Biochemist: The target is an HK97 gp10 family phage protein from Oceanobacillus: MSGFKVTVEGLDKVMNDFSGRGRRAQDRADKVTETYTRKMAIEASGNAPVKTGDLRADIAASPKRLGKASWQYGSTLDYAGIQEFTHRSKKGFIRKSIWDNEADYQRAIKREVAD

The starting binder is a nanobody, numbered sequentially along its chain: DVQLVESGGGLVQAGGSLRVSCAASGRTSSVYTMGWFRQAPGKEREFVAAIRLKIIFEYYADSVKGRFTISRDSAKNTVYLQMNSLKPEDTAVYYCAASTNKYNDRESTTEGYDYWGQGTQVTVSS

Computed backbone of the complex, before any changes:
Amino acid sequence: MSGFKVTVEGLDKVMNDFSGRGRRAQDRADKVTETYTRKMAIEASGNAPVKTGDLRADIAASPKRLGKASWQYGSTLDYAGIQEFTHRSKKGFIRKSIWDNEADYQRAIKREVAD
Amino acid sequence: DVQLVESGGGLVQAGGSLRVSCAASGRTSSVYTMGWFRQAPGKEREFVAAIRLKIIFEYYADSVKGRFTISRDSAKNTVYLQMNSLKPEDTAVYYCAASTNKYNDRESTTEGYDYWGQGTQVTVSS
Repeated sequence: MSGFKVTVEGLDKVMNDFSGRGRRAQDRADKVTETYTRKMAIEASGNAPVKTGDLRADIAASPKRLGKASWQYGSTLDYAGIQEFTHRSKKGFIRKSIWDNEADYQRAIKREVAD
Repeated sequence: DVQLVESGGGLVQAGGSLRVSCAASGRTSSVYTMGWFRQAPGKEREFVAAIRLKIIFEYYADSVKGRFTISRDSAKNTVYLQMNSLKPEDTAVYYCAASTNKYNDRESTTEGYDYWGQGTQVTVSS
């Protein structure tokens, strides 16, 4: 696997609670996780080097559900990881989508799993 | 305020597998990234792998891609390095590291980390 994967997933405590309240919280967590995964993929696509239009399209189309409240975005293109760490002006384009959203996601997921 | 303790090192034959673990304690909620480094005798400490903990993003050195997998168990504040297809060149002391910098862009360097464990020896015999 020479591309990259970013996995956005809910709190373990909620994901192991199978009570009625726990299941409703899991459904809300799934929706929040989907929302943030799609948002982050769009932002990472927009931050990606312009001359690599295939990379931008691949990232934008990549969101997928791995399981309830566990979503992933990324790219299978070989050079994505190289560009993330070595591009003169666009390095960190993947990390920037994480940096810009991580705190907001953590707050949103905690809010949605509280009753 | 973060303490890191590695375990799971040992002797293994070439081609074999081994999993090392790093248990974090203390103010672990402030840790954004944990990493593995290794140091062979007479060499500089080198990057092996890192993982962001809150939103998961895994980084690997080219020399270990496809053979090593970094992972976490947030319930136990533990990060693992599963090492497969081991080679004698993988022989080293493996160090766990942790960073509290949310905006860390130096995860593949020792300067990117604030806390370090004492290391665990991995020896791969011919």

How does it sit?

Structural biologist: Mostly through CDR2. Its Ile55 and Phe57 cover hydrophobic target residues including Ile98, its Ile56 pairs backbones with the target's strand at Thr7, and its Arg52 forms a salt bridge with the target's helical Glu102. CDR3 meets Arg95 and Trp99 on that helix. All structures and outcomes here are computed, with effects drawn from comparing predicted interfaces rather than from measurement.

Biochemist: With that design as the baseline, does the binder gain or lose affinity with tryptophan in place of Tyr59 and lysine in place of Tyr103?

Structural biologist: Neither, by prediction. Trp59, in CDR2, keeps the target's Phe85 but releases Arg95. Lys103, in CDR3, rests on the target's Trp99 as tyrosine does. The baseline stays.

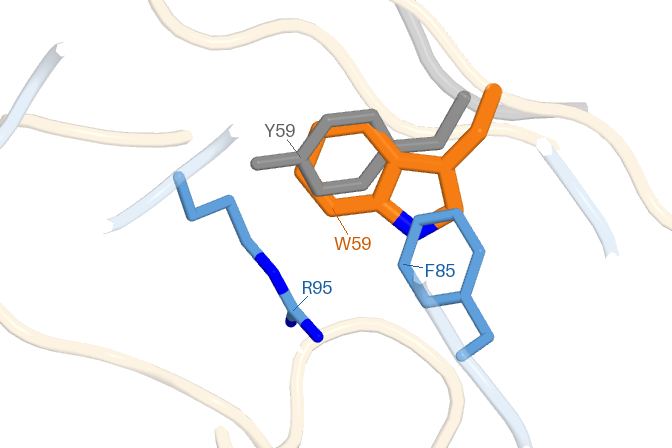
Tryptophan in place of Tyr59 near Phe85 and Arg95, with the old side chain gray, the new orange and target residues blue. Dashes in these pictures mark polar contacts in a single prediction; the description keeps to bonds found in a majority of the models.

Biochemist: Which way does binding move with arginine in place of Ile55 and isoleucine in place of Phe57?

Structural biologist: Sharply downward in the prediction, with no reliable pose. Ile55 normally nestles among the target's Met40, Ile98 and Tyr105, and Phe57 spans its Phe4, Val6 and Ile94. Burying a charge or removing the ring could each be costly.

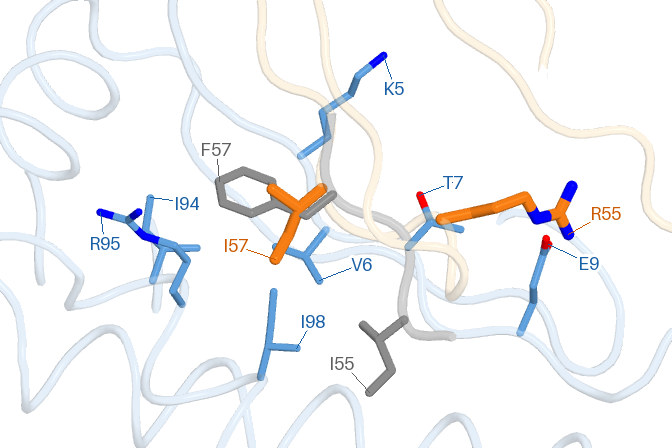
Arginine in place of Ile55 and isoleucine in place of Phe57, laid onto the earlier pose near target Val6 and Ile98.

Biochemist: Is glutamate in place of Tyr32, with lysine in place of Ile55, worth it?

Structural biologist: Probably not; predicted binding collapses and the pose is uncertain. Tyr32, in CDR1, lies against the target's Glu102, which might repel glutamate, and position 55 again brings charge into hydrophobic surroundings.

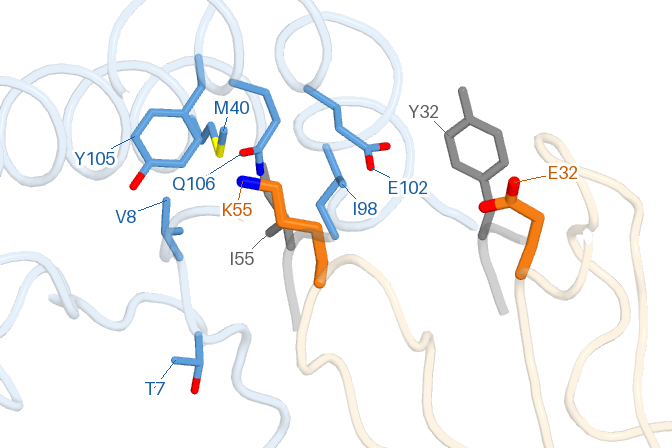
Glutamate in place of Tyr32 and lysine in place of Ile55, near target Ile98 and Glu102.

Biochemist: What is the verdict on histidine in place of Arg52, leucine in place of Ile55 and phenylalanine in place of Asn104?

Structural biologist: Very unfavourable for predicted binding, with no dependable pose. Histidine, shorter and mostly neutral, is unlikely to preserve the salt bridge to the target's Glu102. Asn104 only grazes the target's Arg95 and Trp99, but no change can be singled out.

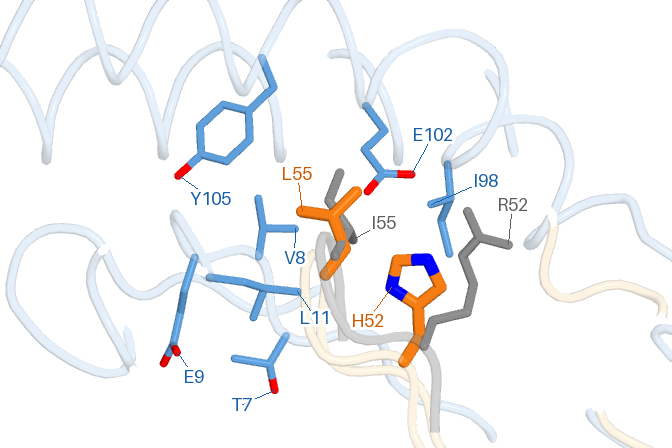
Histidine in place of Arg52 and leucine in place of Ile55, near target Ile98 and Glu102.

Biochemist: Is asparagine in place of Tyr32, with leucine in place of Ile55, an upgrade or a downgrade?

Structural biologist: A large predicted downgrade. Leu55 keeps isoleucine's contacts and adds the target's Val8, but Asn32 leaves Glu102, and the binder's Ile56 and Arg72 both lose the target's Glu9. The missing ring or the different branching may shift the fit.

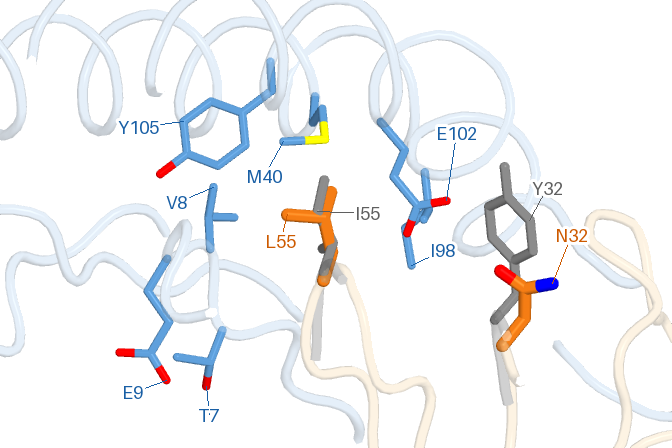
Asparagine in place of Tyr32 and leucine in place of Ile55, near target Val8, Glu9 and Glu102.

Biochemist: Is affinity gained or lost with isoleucine in place of Tyr32, tyrosine in place of Ile55 and threonine in place of Asp105?

Structural biologist: Predicted affinity falls steeply. Ile32 has no lasting contact, while Thr105 adds the target's Arg95. Tyr55 hydrogen-bonds to the target's Gln106 but loses Met40 and the backbone hydrogen bond to Glu102. Neighbouring CDR2 contacts go too, suggesting a displaced loop.

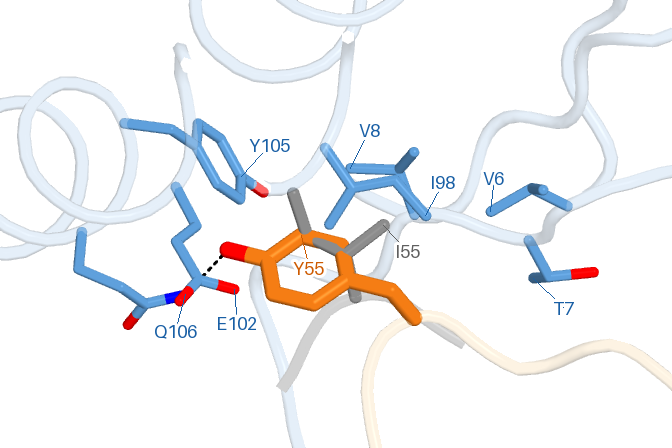
Tyrosine in place of Ile55, near target Ile98, Glu102 and Gln106.

Biochemist: Where does binding go with histidine in place of Tyr103 and tyrosine in place of Asp105?

Structural biologist: It is predicted to stay flat. Both positions still touch the target's Trp99, and the new tyrosine also reaches Arg95. This part of CDR3 seems tolerant. We still have the starting baseline.

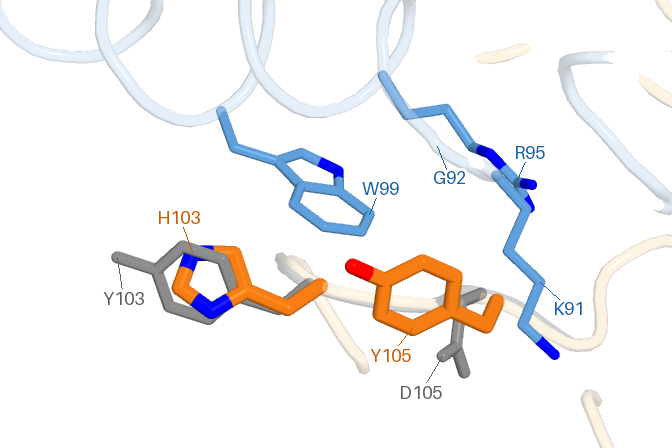
Histidine in place of Tyr103 and tyrosine in place of Asp105, near target Arg95 and Trp99.

Biochemist: Are tyrosine in place of Arg52 and tryptophan in place of Phe57 worthwhile?

Structural biologist: Probably not; a large fall is predicted, without a trustworthy pose. Tyrosine cannot form the salt bridge to the target's Glu102, which could be enough, so this says little about tryptophan alone.

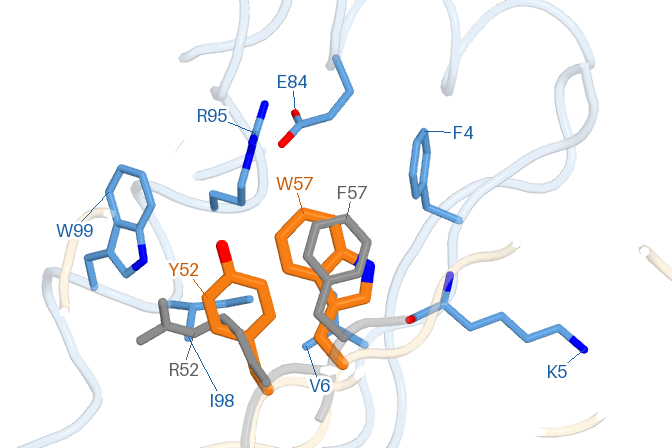
Tyrosine in place of Arg52 and tryptophan in place of Phe57, near target Phe4, Val6 and Ile98.

Biochemist: How do you judge phenylalanine in place of Ile55 and glutamate in place of Asp105?

Structural biologist: Strongly unfavourable, as modelled, and the pose is unresolved. Extending the acid beside the target's Trp99 is conservative, so I suspect the ring fits poorly between the target's strand and helix.

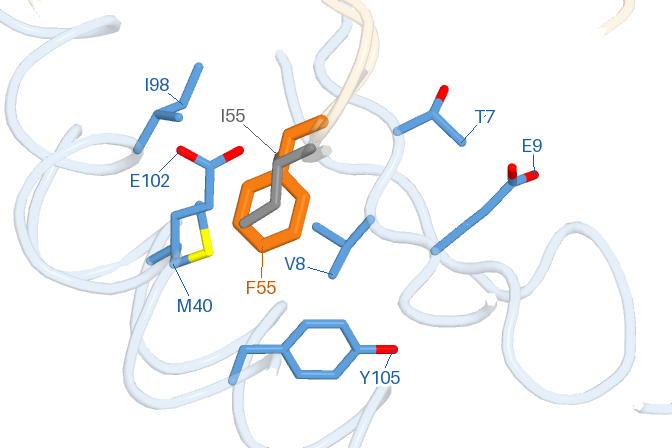
Phenylalanine in place of Ile55, near target Val8, Met40 and Ile98.

Biochemist: Upgrade or downgrade for tyrosine in place of Phe57 and tryptophan in place of Tyr59?

Structural biologist: A predicted upgrade, and the new baseline. Tyr57 trades the target's Ile94 for Phe85, and Trp59 trades Arg95 for Gly81 while keeping Phe85. Having both rings against that aromatic side chain plausibly helps, though the credit belongs to the pair.

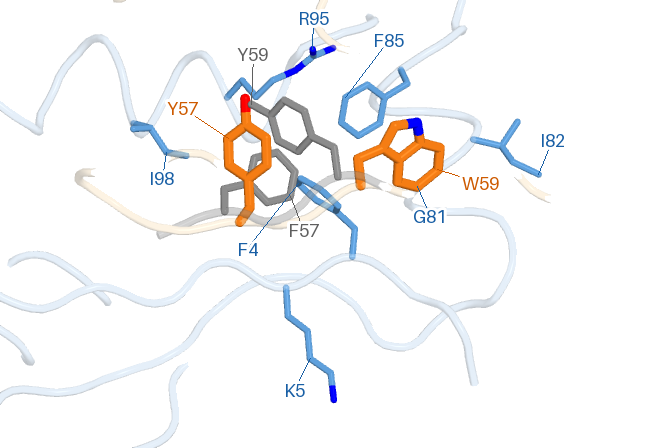
Tyrosine in place of Phe57 and tryptophan in place of Tyr59, near target Phe4, Gly81 and Phe85.

Biochemist: Does lysine in place of Tyr103, by itself, gain or lose affinity?

Structural biologist: It gains predicted affinity and joins the baseline. Either residue touches only the target's Trp99, so contacts don't explain it. Lysine might offer a cation–π interaction, but its earlier pairing with Trp59 was neutral, so context may matter.

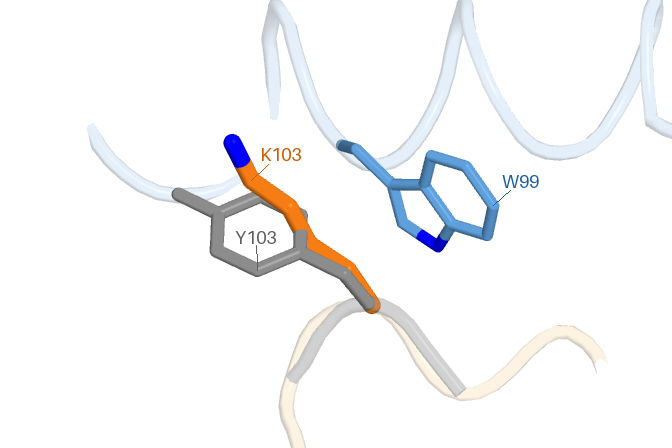
Lysine in place of Tyr103, beside target Trp99.

Biochemist: Which direction with arginine in place of Lys54 and glutamate in place of Tyr57?

Structural biologist: Far downward, by prediction. Arg54 lies against the target's Leu11 and Glu102, which lysine only brushes. But Glu57 gives up the target's Phe4, Phe85 and Arg95 and approaches its Glu84. Lost ring packing and charge repulsion probably dominate.

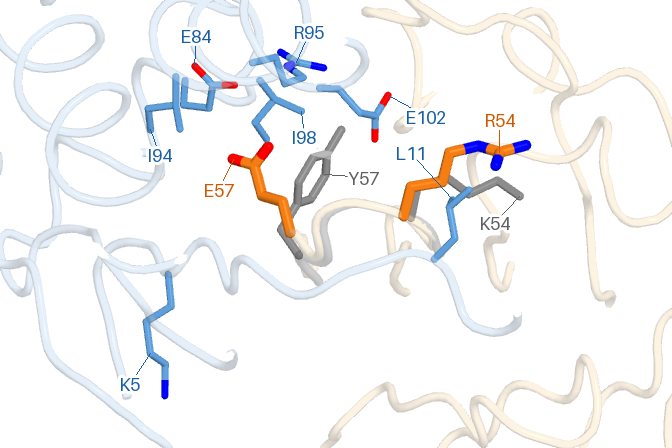
Arginine in place of Lys54 and glutamate in place of Tyr57, near target Leu11, Glu84 and Arg95.

Biochemist: Is arginine in place of Ile56 worth having?

Structural biologist: Not for binding; no real change is expected, so the baseline stands. Arg56 keeps the backbone pairing with the target's Thr7 and adds a salt bridge to Glu9. Such a bridge may barely repay the cost of shedding water.

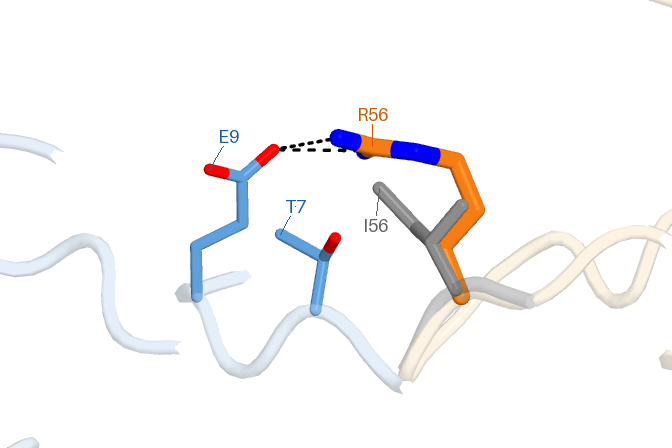
Arginine in place of Ile56, near target Thr7 and Glu9.

Biochemist: Your verdict on methionine in place of Ile56, tryptophan in place of Tyr57 and isoleucine in place of Glu58?

Structural biologist: Favourable; predicted binding rises, and all three enter the baseline. Met56 keeps the backbone pairing and leans on the target's Thr7 instead of Glu9. Trp57 covers the target's Phe4, Val6, Phe85 and Arg95 but leaves Ile98. Position 58 still just skims Phe4. A broader ring and one less acid may suit this hydrophobic patch, but the contacts don't settle it.

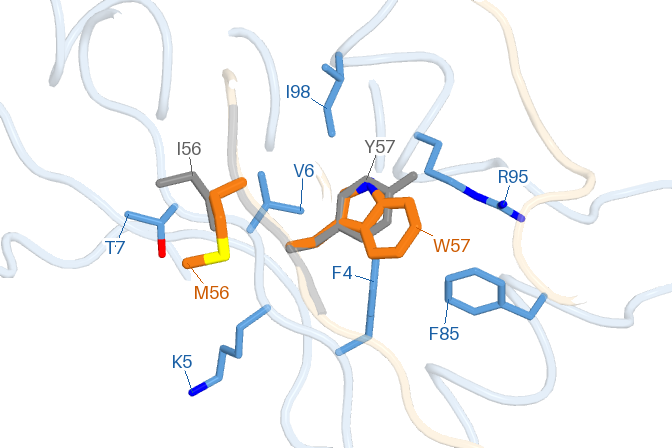
Methionine in place of Ile56 and tryptophan in place of Tyr57, near target Phe4, Thr7 and Phe85.

Biochemist: Is arginine in place of Ser108 a step up or down?

Structural biologist: A long step down in predicted binding. Serine, in CDR3, hardly meets the target's Phe85, whereas arginine presses against it. The binder's Trp57 then loses Phe85, and its Ile55 loses the backbone hydrogen bond to the target's Glu102. The newcomer seems to crowd CDR2 out of position.

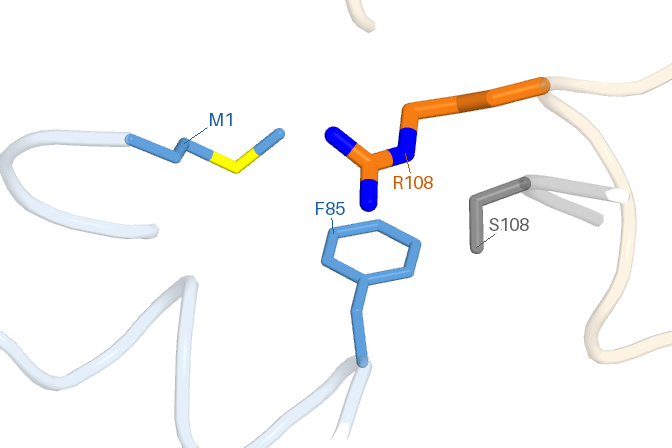
Arginine in place of Ser108, near target Met1 and Phe85.

Biochemist: Gain or loss with serine in place of Tyr32, asparagine in place of Arg52 and threonine in place of Arg106?

Structural biologist: A heavy predicted loss, with no convincing pose. Tyr32 and Arg106 make only glancing contacts in this baseline, so the likeliest cause is losing Arg52's salt bridge to the target's Glu102.

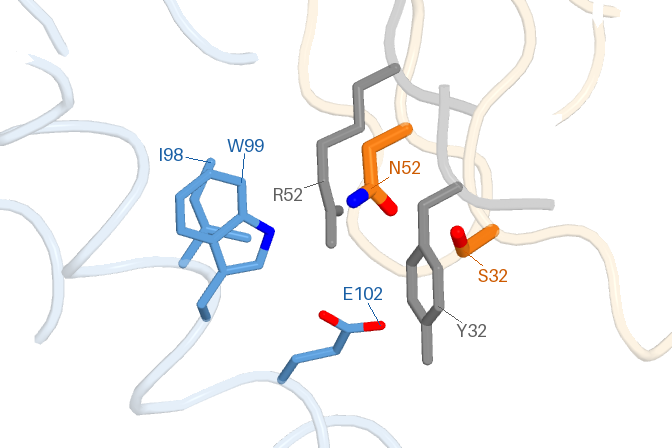
Serine in place of Tyr32 and asparagine in place of Arg52, near target Ile98 and Glu102.

Biochemist: How does binding move with arginine in place of Ile55 and asparagine in place of Trp59?

Structural biologist: Steeply down, as computed, and no pose is secure. Arginine presumably suits the target's Val8, Met40 and Ile98 poorly, while asparagine lacks a ring to cover its Gly81 and Phe85.

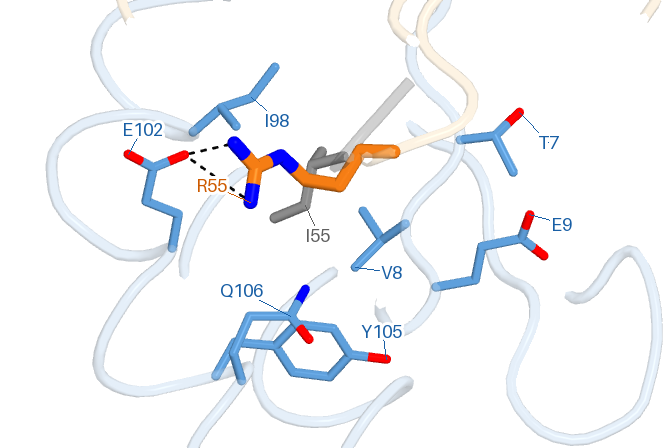
Arginine in place of Ile55, near target Val8, Ile98 and Glu102.

Biochemist: Would methionine in place of Trp57 and tyrosine in place of Trp59 pay off?

Structural biologist: Probably not; binding is predicted to drop sharply. Met57 exchanges the target's Phe85 for Ile98, and Tyr59 keeps Phe85 but loses Gly81. Small contacts return elsewhere, yet apparently cannot replace the two broad rings.

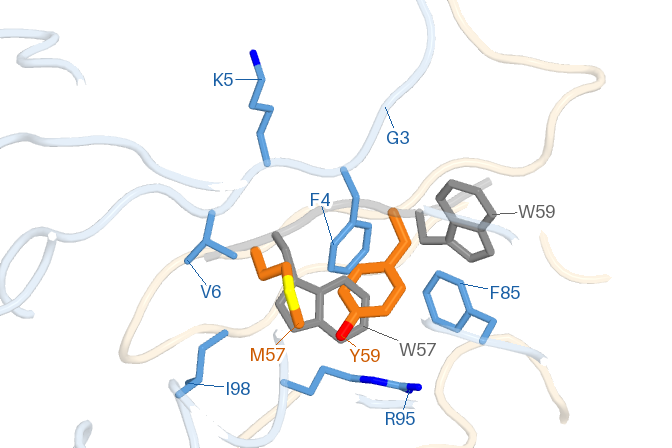
Methionine in place of Trp57 and tyrosine in place of Trp59, near target Phe4, Phe85 and Ile98.

Biochemist: Which design is best overall?

Structural biologist: The one carrying Met56, Trp57, Ile58, Trp59 and Lys103, with a confidently modelled interface and far better predicted binding than the start: DVQLVESGGGLVQAGGSLRVSCAASGRTSSVYTMGWFRQAPGKEREFVAAIRLKIMWIWYADSVKGRFTISRDSAKNTVYLQMNSLKPEDTAVYYCAASTNKKNDRESTTEGYDYWGQGTQVTVSS

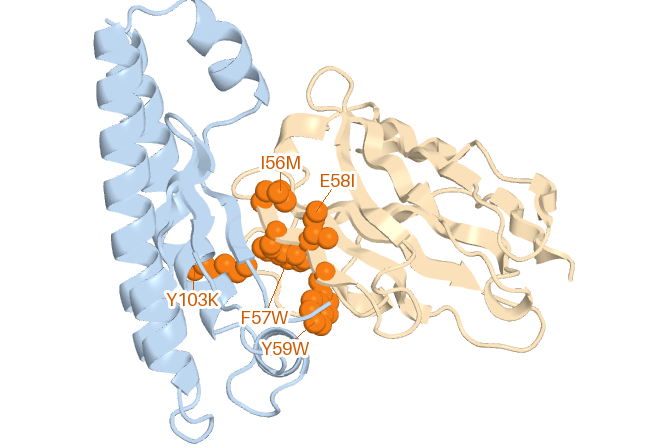
The final complex, with the target pale blue, the binder pale orange and side chains differing from the start as orange spheres.

Biochemist: So what does this target want from a binder?

Structural biologist: The predictions favor a CDR2 with large aromatics at 57 and 59, over the target's Phe4, Val6 and Phe85. They favor isoleucine at 55, against the target's Val8, Met40 and Ile98, and arginine at 52, facing its Glu102. Every variant replacing either of those two, or Tyr32, fares far worse, although always alongside other changes. Position 56 pairs with the target's strand through its backbone and accepts varied side chains. In CDR3, lysine at 103 is favored beside the target's Trp99, and position 105 looks permissive.

The predictions argue against charge or rings at 55, an acid at 57 near the target's Glu84, and a long arginine at 108. A new contact seems worth little if it disturbs how CDR2 sits.